The target is a secreted protein from Actinomycetes.

Target sequence: MRKTLAAAATLGLATLGVLVPASGAQASAACDNAWHSAASGYFYAYDYDNCSGQLGRDADNDAHWADSSGAFQGGDNDDAQSLLHKGTSGMAVKVYQHANYGGGHACLAKSEYYMSDLSGHKFSNGAWVNASISSHKWVWHADCGKFLDS

Starting nanobody, numbered sequentially along the chain: QVQLVESGGGLVQAGDSLRLSCAASGRTDSTYYMGWFRQALGKEREFVAVIRWSDDSTYYTDSVKGRFTISRDNAKNTVYLQMNSLKPEDTAVYYCARSEFSGIGGFADPGKYDYWGQGTQVTVSS

Predicted starting complex, target first:
């Protein structure tokens, strides 16, 4: 069950028949727009739902969102409420509860495109993901233990 | 300044092997990825294999995993693509490419590559 990114906007957009996404993350027009304008090869995290309030973006790994280095720094730690994957390498982005790739984990696959709202999602160890991410790395799907919306 | 020179292409039979080479001239201290893309007639250029200069990590498109091996000789600023068990579907122009983009999330995107070779034809007949 994957979001279909809206094709080039067509006039007369069919009003969504509201299908509750089986994956728990809902399609979002704001995240669709953010995805289309996002830089290729990057993972994005946002302070609010619906891809709003960009905390940062990263084409590489960041072992410590709280330190003063890397694409995510300081207050970005434990702040993300939505995520976006525009990577092109066939890898997922594995997000972690603790710094240095520690604690619970979950992957965002490219085919998911984004998570418009991390509320209600849990890491592999049962901890809540929303506003709890402290590190991330790019991994192959086989190295994921759990997928967001899987 | 930076030039990439491919060699080793040719016409072979299905099941044969070829080895491509790409020699880089110029500075290599800003290289993060170097490797190979290919373009078959009527198709878009696609990722084949790259090596990350900092740690020798290698990445392959799925259709060549287990058959192709990328390697480098840092002293010669050269990358090699050993292509085994060639199939007609491998027929394409093979381009050497070099990137100053350091990220893991985009190494398969041709738009992240700053330098390109002229290309070498590989043709695999059935």
């Amino acid at each position: 069950m994957r979001k279909t990114l809206a094709a080039a906007a067509t006039l007369g957009l069919a009003t969504l028949g509201v299908l509750v996404p089986a994956s728990g993350a809902q399609a979002s027009a704001a995240c669709d727009n953010a995805w289309h304008s996002a830089a290729s090869g990057y993972f994005y995290a946002y302070d609010y739902d619906n891809c709003s309030g960009q905390l940062g973006r990263d084409a590489d790994n960041d072992a410590h969102w709280a330190d003063s280095s890397g694409a995510f720094q300081g207050g970005d730690n434990d702040d993300a409420q939505s995520l976006l994957h525009k990577g092109t390498s066939g890898m997922a982005v594995k997000v972690y509860q603790h710094a240095n790739y520690g604690g619970g984990h979950a992957c965002l696959a490219k085919s998911e495109y984004y998570m418009s709202d991390l509320s209600g999602h849990k890491f592999s160890n049962g901890a809540w993901v929303n506003a709890s991410i402290s590190s991330h790395k790019w991994v192959w799907h086989a190295d994921c233990g759990k997928f967001l919306d899987s | 300044q930076v030039q990439l020179v491919e060699s080793g292409g040719g016409l072979v039979q299905a099941g044969d092997s070829l080895r491509l080479s790409c020699a880089a001239s110029g500075r290599t201290d800003s290289t993060y990825y170097m490797g190979w893309f290919r373009q078959a007639l009527g198709k878009e250029r696609e990722f084949v294999a790259v090596i990350r200069w900092s740690d020798d990590s290698t990445y392959y498109t799925d259709s060549v995993k287990g058959r192709f091996t990328i390697s480098r000789d840092n002293a010669k600023n050269t990358v090699y693509l050993q292509m085994n068990s060639l199939k007609p579907e491998d027929t394409a122009v093979y381009y050497c490419a070099r990137s100053e983009f350091s990220g893991i999330g985009g190494f398969a995107d041709p738009g992240k590559y700053d330098y390109w070779g002229q290309g070498t034809q590989v043709t695999v007949s059935s």

All structures and outcomes here are computed predictions, not measurements.

## Variant 1: I104P

Binder I104, in CDR3, packs against target D60, M91 and W138, and its backbone hydrogen-bonds to A59 and S89. In predicted binding, the starting design has the advantage over I104P and stays. Proline lacks a backbone NH, which probably explains why the A59 bond disappears. Binder F101 also loses its packing, and binder R52 its salt bridge to target D60.

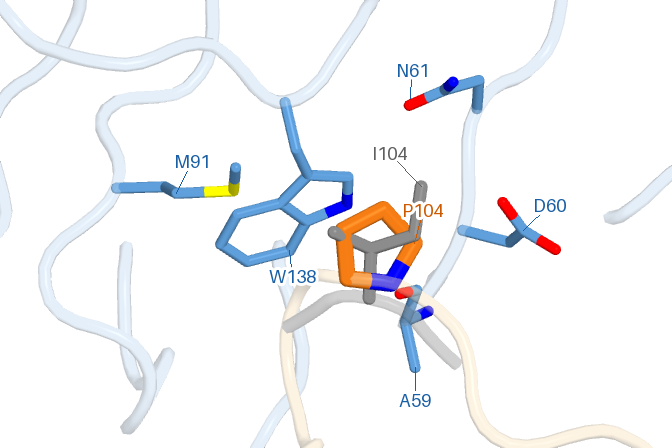
I104P, with the old side chain gray, the new one orange, and target residues including A59, M91 and W138 blue. Dashes in these pictures mark polar contacts in a single prediction; the text goes by what most predictions agree on, which may be fewer bonds.

## Variant 2: K112A

Binder K112 rests against target S40 and hydrogen-bonds to its backbone. According to the model, K112A likely has little effect on binding, and it is not kept. Alanine makes no lasting contact, and two contacts elsewhere lapse, suggesting that these interactions contribute little.

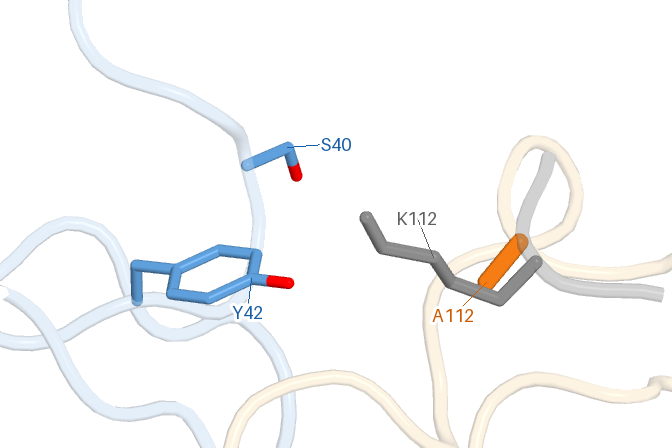
K112A beside target S40 and Y42.

## Variant 3: F101W

Binder F101 lies against target Y42 and A59. F101W helps computed binding and is carried forward. Tryptophan touches the same two residues, and its larger ring probably covers them more fully.

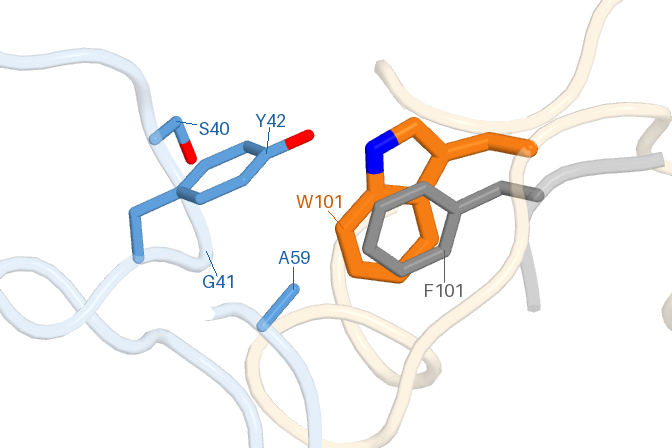
F101W with target S40, G41, Y42 and A59.

## Variant 4: I104V+A108P

Binder I104 packs against target D60, M91 and W138, while binder A108 only grazes target T88 and S89. Against the best design so far, I104V+A108P has the advantage in predicted binding, and both mutations are kept.

Valine retains the M91 and W138 packing and both backbone bonds. Proline settles against T88 and S89, although binder residues 105 to 107 lose backbone bonds to S89. Added packing and a stiffer loop may explain the gain, but neither mutation can be credited alone.

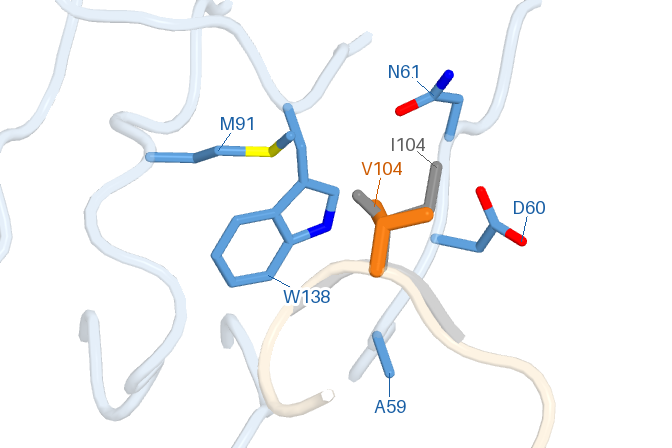
I104V near target A59, D60, M91 and W138.

## Variant 5: V104S

Binder V104 sits against target M91 and W138. The model indicates that V104S likely diminishes binding greatly, so valine stays. Serine preserves both backbone bonds and the W138 contact but loses M91. This hydrophobic patch apparently needs a nonpolar partner.

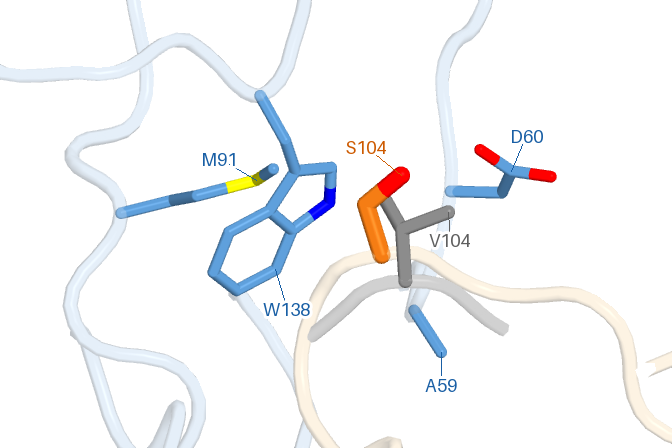
V104S with target A59, D60, M91 and W138.

## Variant 6: V104R+G106L

Binder V104 occupies that same patch, and binder G106 brushes target G41, T88 and S89. V104R+G106L severely hurts modelled binding and is dropped. The model cannot place this variant reliably. Either a charge in the patch or bulk at 106 could be responsible.

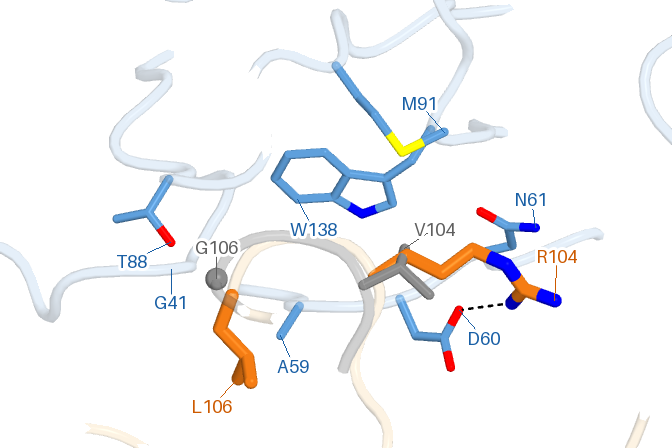
V104R+G106L near target G41, T88, M91 and W138.

## Variant 7: Y59M+P108Q

Binder Y59, in CDR2, leans on target M91 and W140, and binder P108 on target T88 and S89. The best design so far has a large predicted binding advantage over Y59M+P108Q and stays. Methionine makes no stable contact, while glutamine touches S89 and hydrogen-bonds to its backbone but gives up T88. Lost aromatic packing, a looser loop or both may outweigh the new bond.

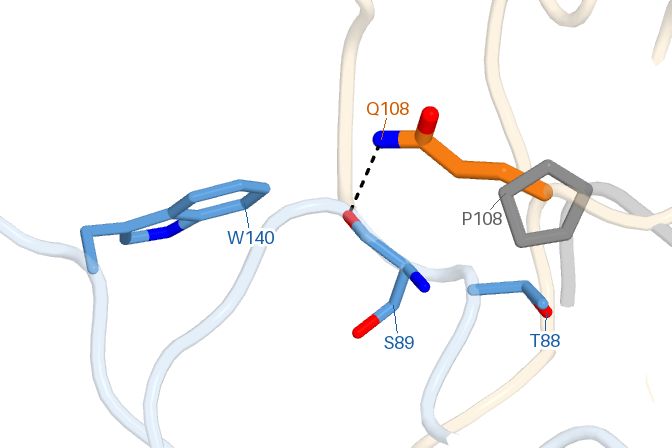
P108Q beside target T88, S89 and W140.

## Variant 8: S102G+G103M

Binder S102 and G103 both skim target D60, and G103 also target A59. By the model's account, S102G+G103M likely weakens binding sharply, and it is discarded. Both new residues remain marginal contacts. Binder Y33 gains a hydrogen bond to target D60, but binder W101 loses one it had formed with target Y42, and binder V104 leaves target M91. Moving the glycine may reshape the loop.

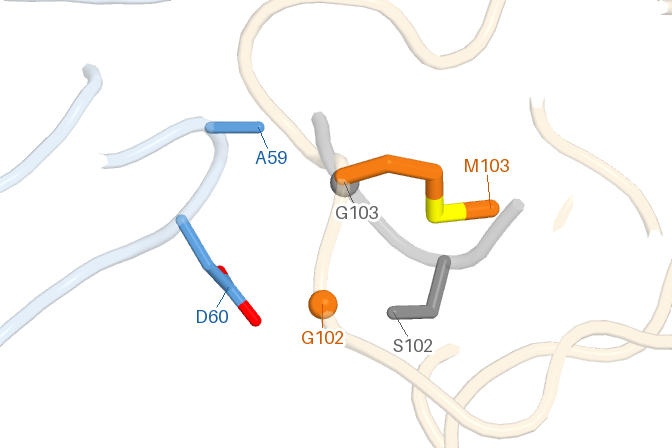
S102G+G103M next to target A59 and D60.

## Variant 9: E100S+P110V

Neither E100 nor P110 of the binder consistently touches the target. E100S+P110V improves computed binding and becomes the best design so far. The new residues make no lasting contact either, so contacts do not explain the gain. An indirect effect of either mutation on loop shape or charge is possible.

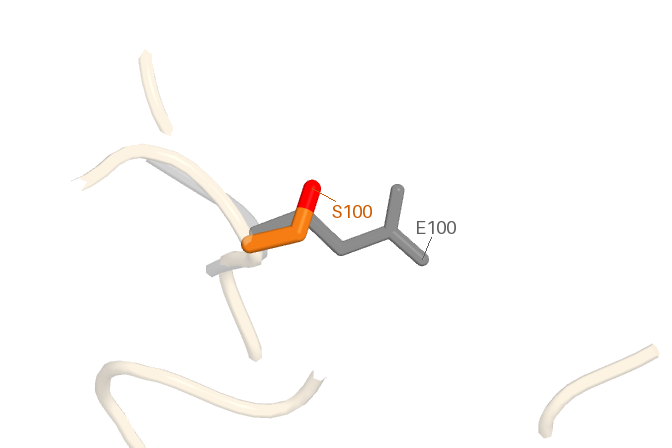
E100S, with no target residue close enough to draw.

## Variant 10: G106L

Binder G106 lightly touches target G41, T88 and S89. Comparing predicted binding with G106L, the best design so far wins by a wide margin and stays. No reliable pose emerges, suggesting that the loop needs glycine's small size or backbone freedom here. This mutation alone might therefore account for variant 6.

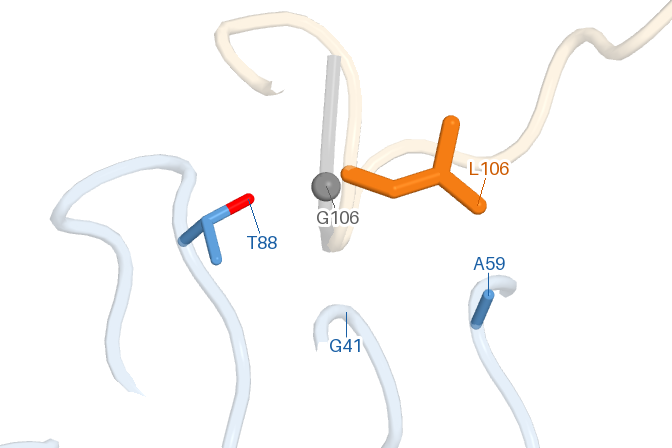
G106L near target G41, A59 and T88.

## Variant 11: V104P

Besides its packing, binder V104 makes backbone hydrogen bonds to target A59 and S89. The model suggests that V104P greatly reduces binding, and it is rejected. Proline packs against target D60, M91 and W138, but the A59 bond disappears, as does the bond from binder W101 to target Y42. As in variant 1, packing seems unable to replace the backbone NH.

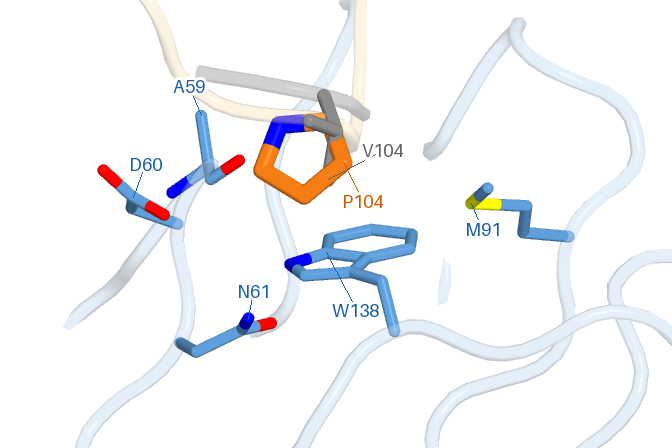
V104P among target A59, D60, M91 and W138.

## Variant 12: G103A+F107S

Binder G103 grazes target A59 and D60, and binder F107 rests on target S89. G103A+F107S badly hurts predicted binding and is not kept. The pose is too uncertain to assign contacts. Alanine may restrict the turn, or serine may remove support that the ring provides.

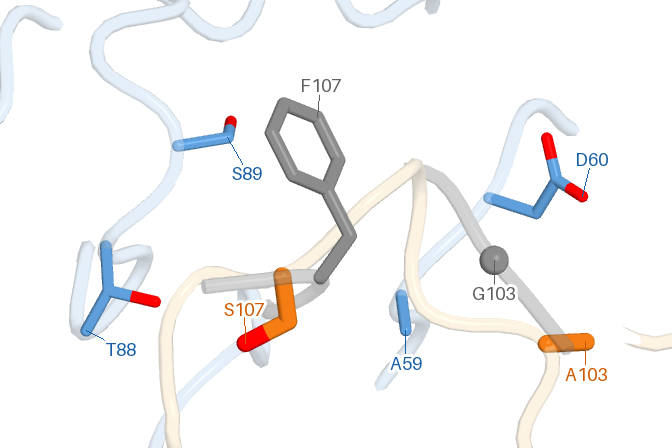
G103A+F107S laid onto the earlier design's pose, with target A59, D60, T88 and S89.

## Variant 13: G106R+F107H

Binder G106 skirts target G41, T88 and S89, while binder F107 packs against S89. In modelled binding, G106R+F107H falls far behind the best design so far and is dropped. Its placement is unreliable. Losing G106 may be enough, as with leucine, so histidine's effect is unknown.

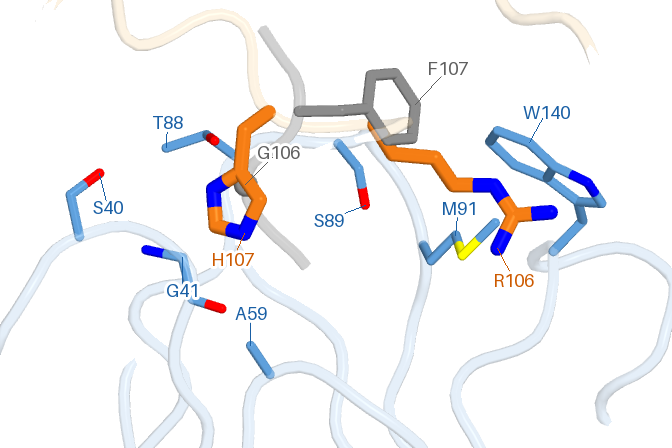
G106R+F107H superimposed on the earlier design's pose, near target G41, T88, S89 and W140.

## Variant 14: V104N+D109M

Binder V104 contacts target M91 and W138, and binder D109 hydrogen-bonds to target S40 and T88. According to the model, V104N+D109M likely diminishes binding severely, so neither mutation is kept. No dependable complex emerges. Asparagine is polar, like the earlier serine, and methionine cannot reproduce aspartate's side-chain bonds, so either could contribute.

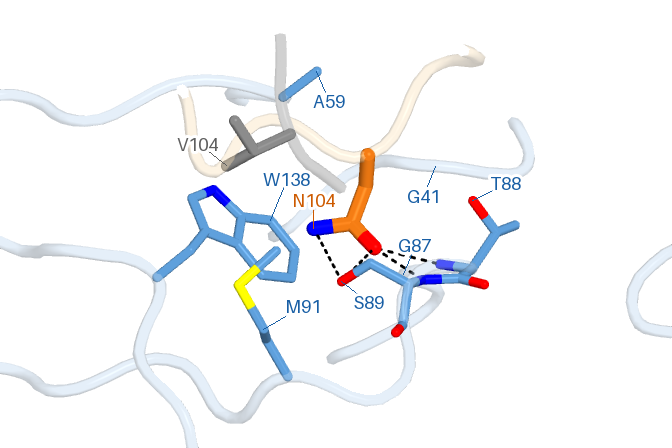
V104N surrounded by target A59, S89, M91 and W138.

## Variant 15: G105F+G106N

Binder G105 makes backbone-to-backbone hydrogen bonds with target A59, T88 and S89, while neighboring G106 touches the target only lightly. G105F+G106N greatly impairs computed binding and is discarded. The model finds no convincing pose. Side chains here probably obstruct the close approach that backbone bonding requires.

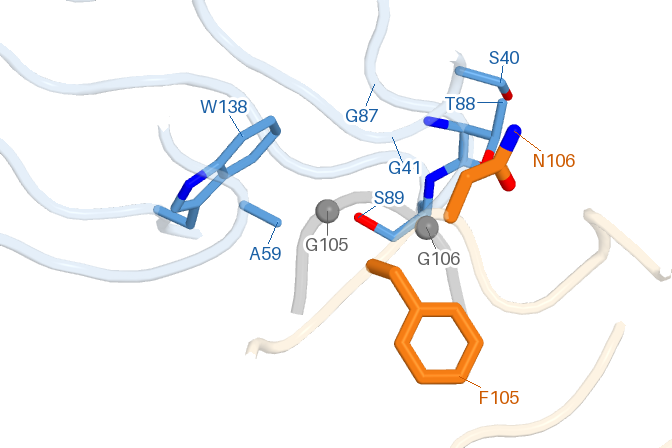
G105F+G106N laid onto the earlier design's pose, beside target G41, A59, T88 and S89.

## Variant 16: F107T+P108S

Binder F107 and P108 both lie against target S89, and P108 also against target T88. Versus F107T+P108S, the best design so far keeps its place with a large advantage in predicted binding. The variant's pose is uncertain. Two small polar residues may sacrifice packing and rigidity, though their effects cannot be separated.

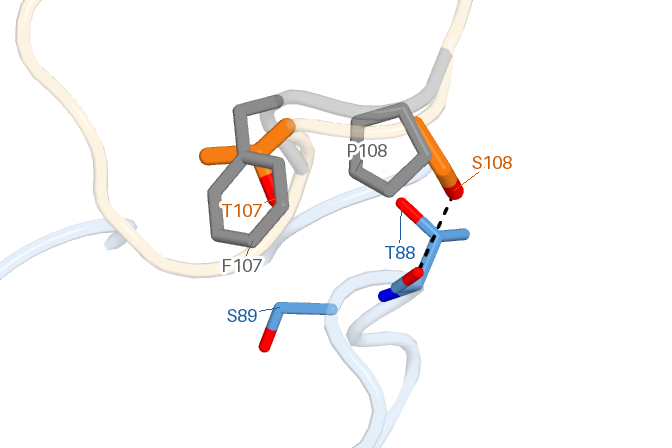
F107T+P108S with target T88 and S89.

## Variant 17: Y32R+G103R

Binder Y32, in CDR1, brushes target D60, and binder G103 brushes target A59 and D60. The model indicates that Y32R+G103R likely weakens binding greatly, and it is rejected. Although arginine can pair with aspartate, no trustworthy pose results. All three variants replacing G103 fare poorly, hinting that glycine matters, but each carries a second mutation.

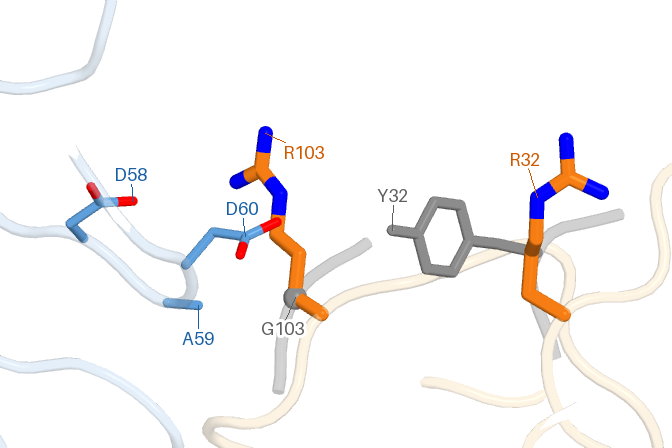
Y32R+G103R near target D58, A59 and D60.

## Variant 18: G105L

Binder G105 bonds to the backbones of target A59, T88 and S89. G105L severely hurts predicted binding and is not kept. The model cannot settle on a placement, probably because this closely held position has no room for leucine.

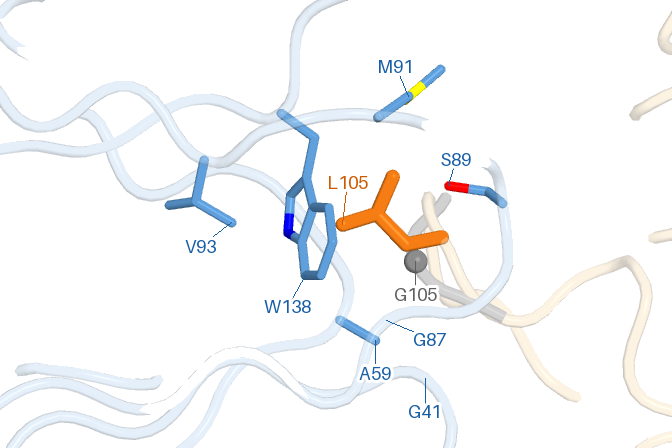
G105L superimposed on the earlier design's pose, among target A59, G87, S89 and W138.

## The final design

The best design overall carries E100S+F101W+I104V+A108P+P110V. It is predicted to bind far better than the starting nanobody, with a confidently modelled interface.

Final sequence: QVQLVESGGGLVQAGDSLRLSCAASGRTDSTYYMGWFRQALGKEREFVAVIRWSDDSTYYTDSVKGRFTISRDNAKNTVYLQMNSLKPEDTAVYYCARSSWSGVGGFPDVGKYDYWGQGTQVTVSS

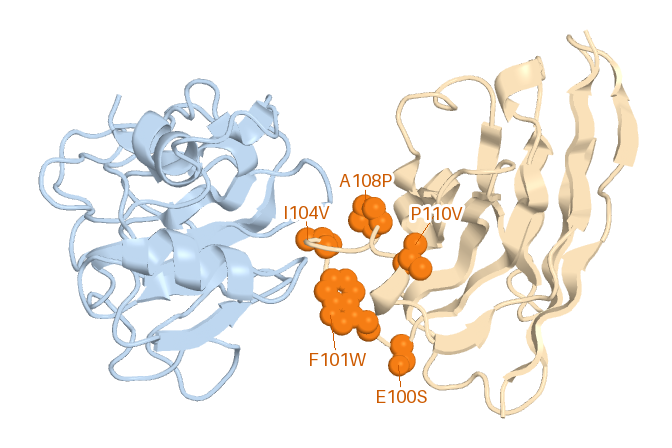
The final complex, with the target pale blue, the binder pale orange and side chains that differ from the start as orange spheres.

## What this target wants

The predictions favor a CDR3 whose backbone lies directly against the target's loops. Binder 104 does best with a compact hydrophobic residue such as valine, which packs against target M91 and W138 while keeping its NH available for target A59. Glycine is favored at binder 105, which bonds to target A59, T88 and S89, and at binder 106.

Around this core, the predictions favor a large aromatic at binder 101, against target Y42 and A59. Evidence from paired mutations also supports binder Y59 against target M91 and W140, binder F107 and P108 along target T88 and S89, and binder D109 bonding to target S40 and T88. Binder S100 and V110 help as a pair without stable contacts, while K112 appears dispensable.

Avoid proline or polar residues at binder 104 and bulky side chains at 105 or 106, and be cautious about replacing G103 or the rings at 107 and 108.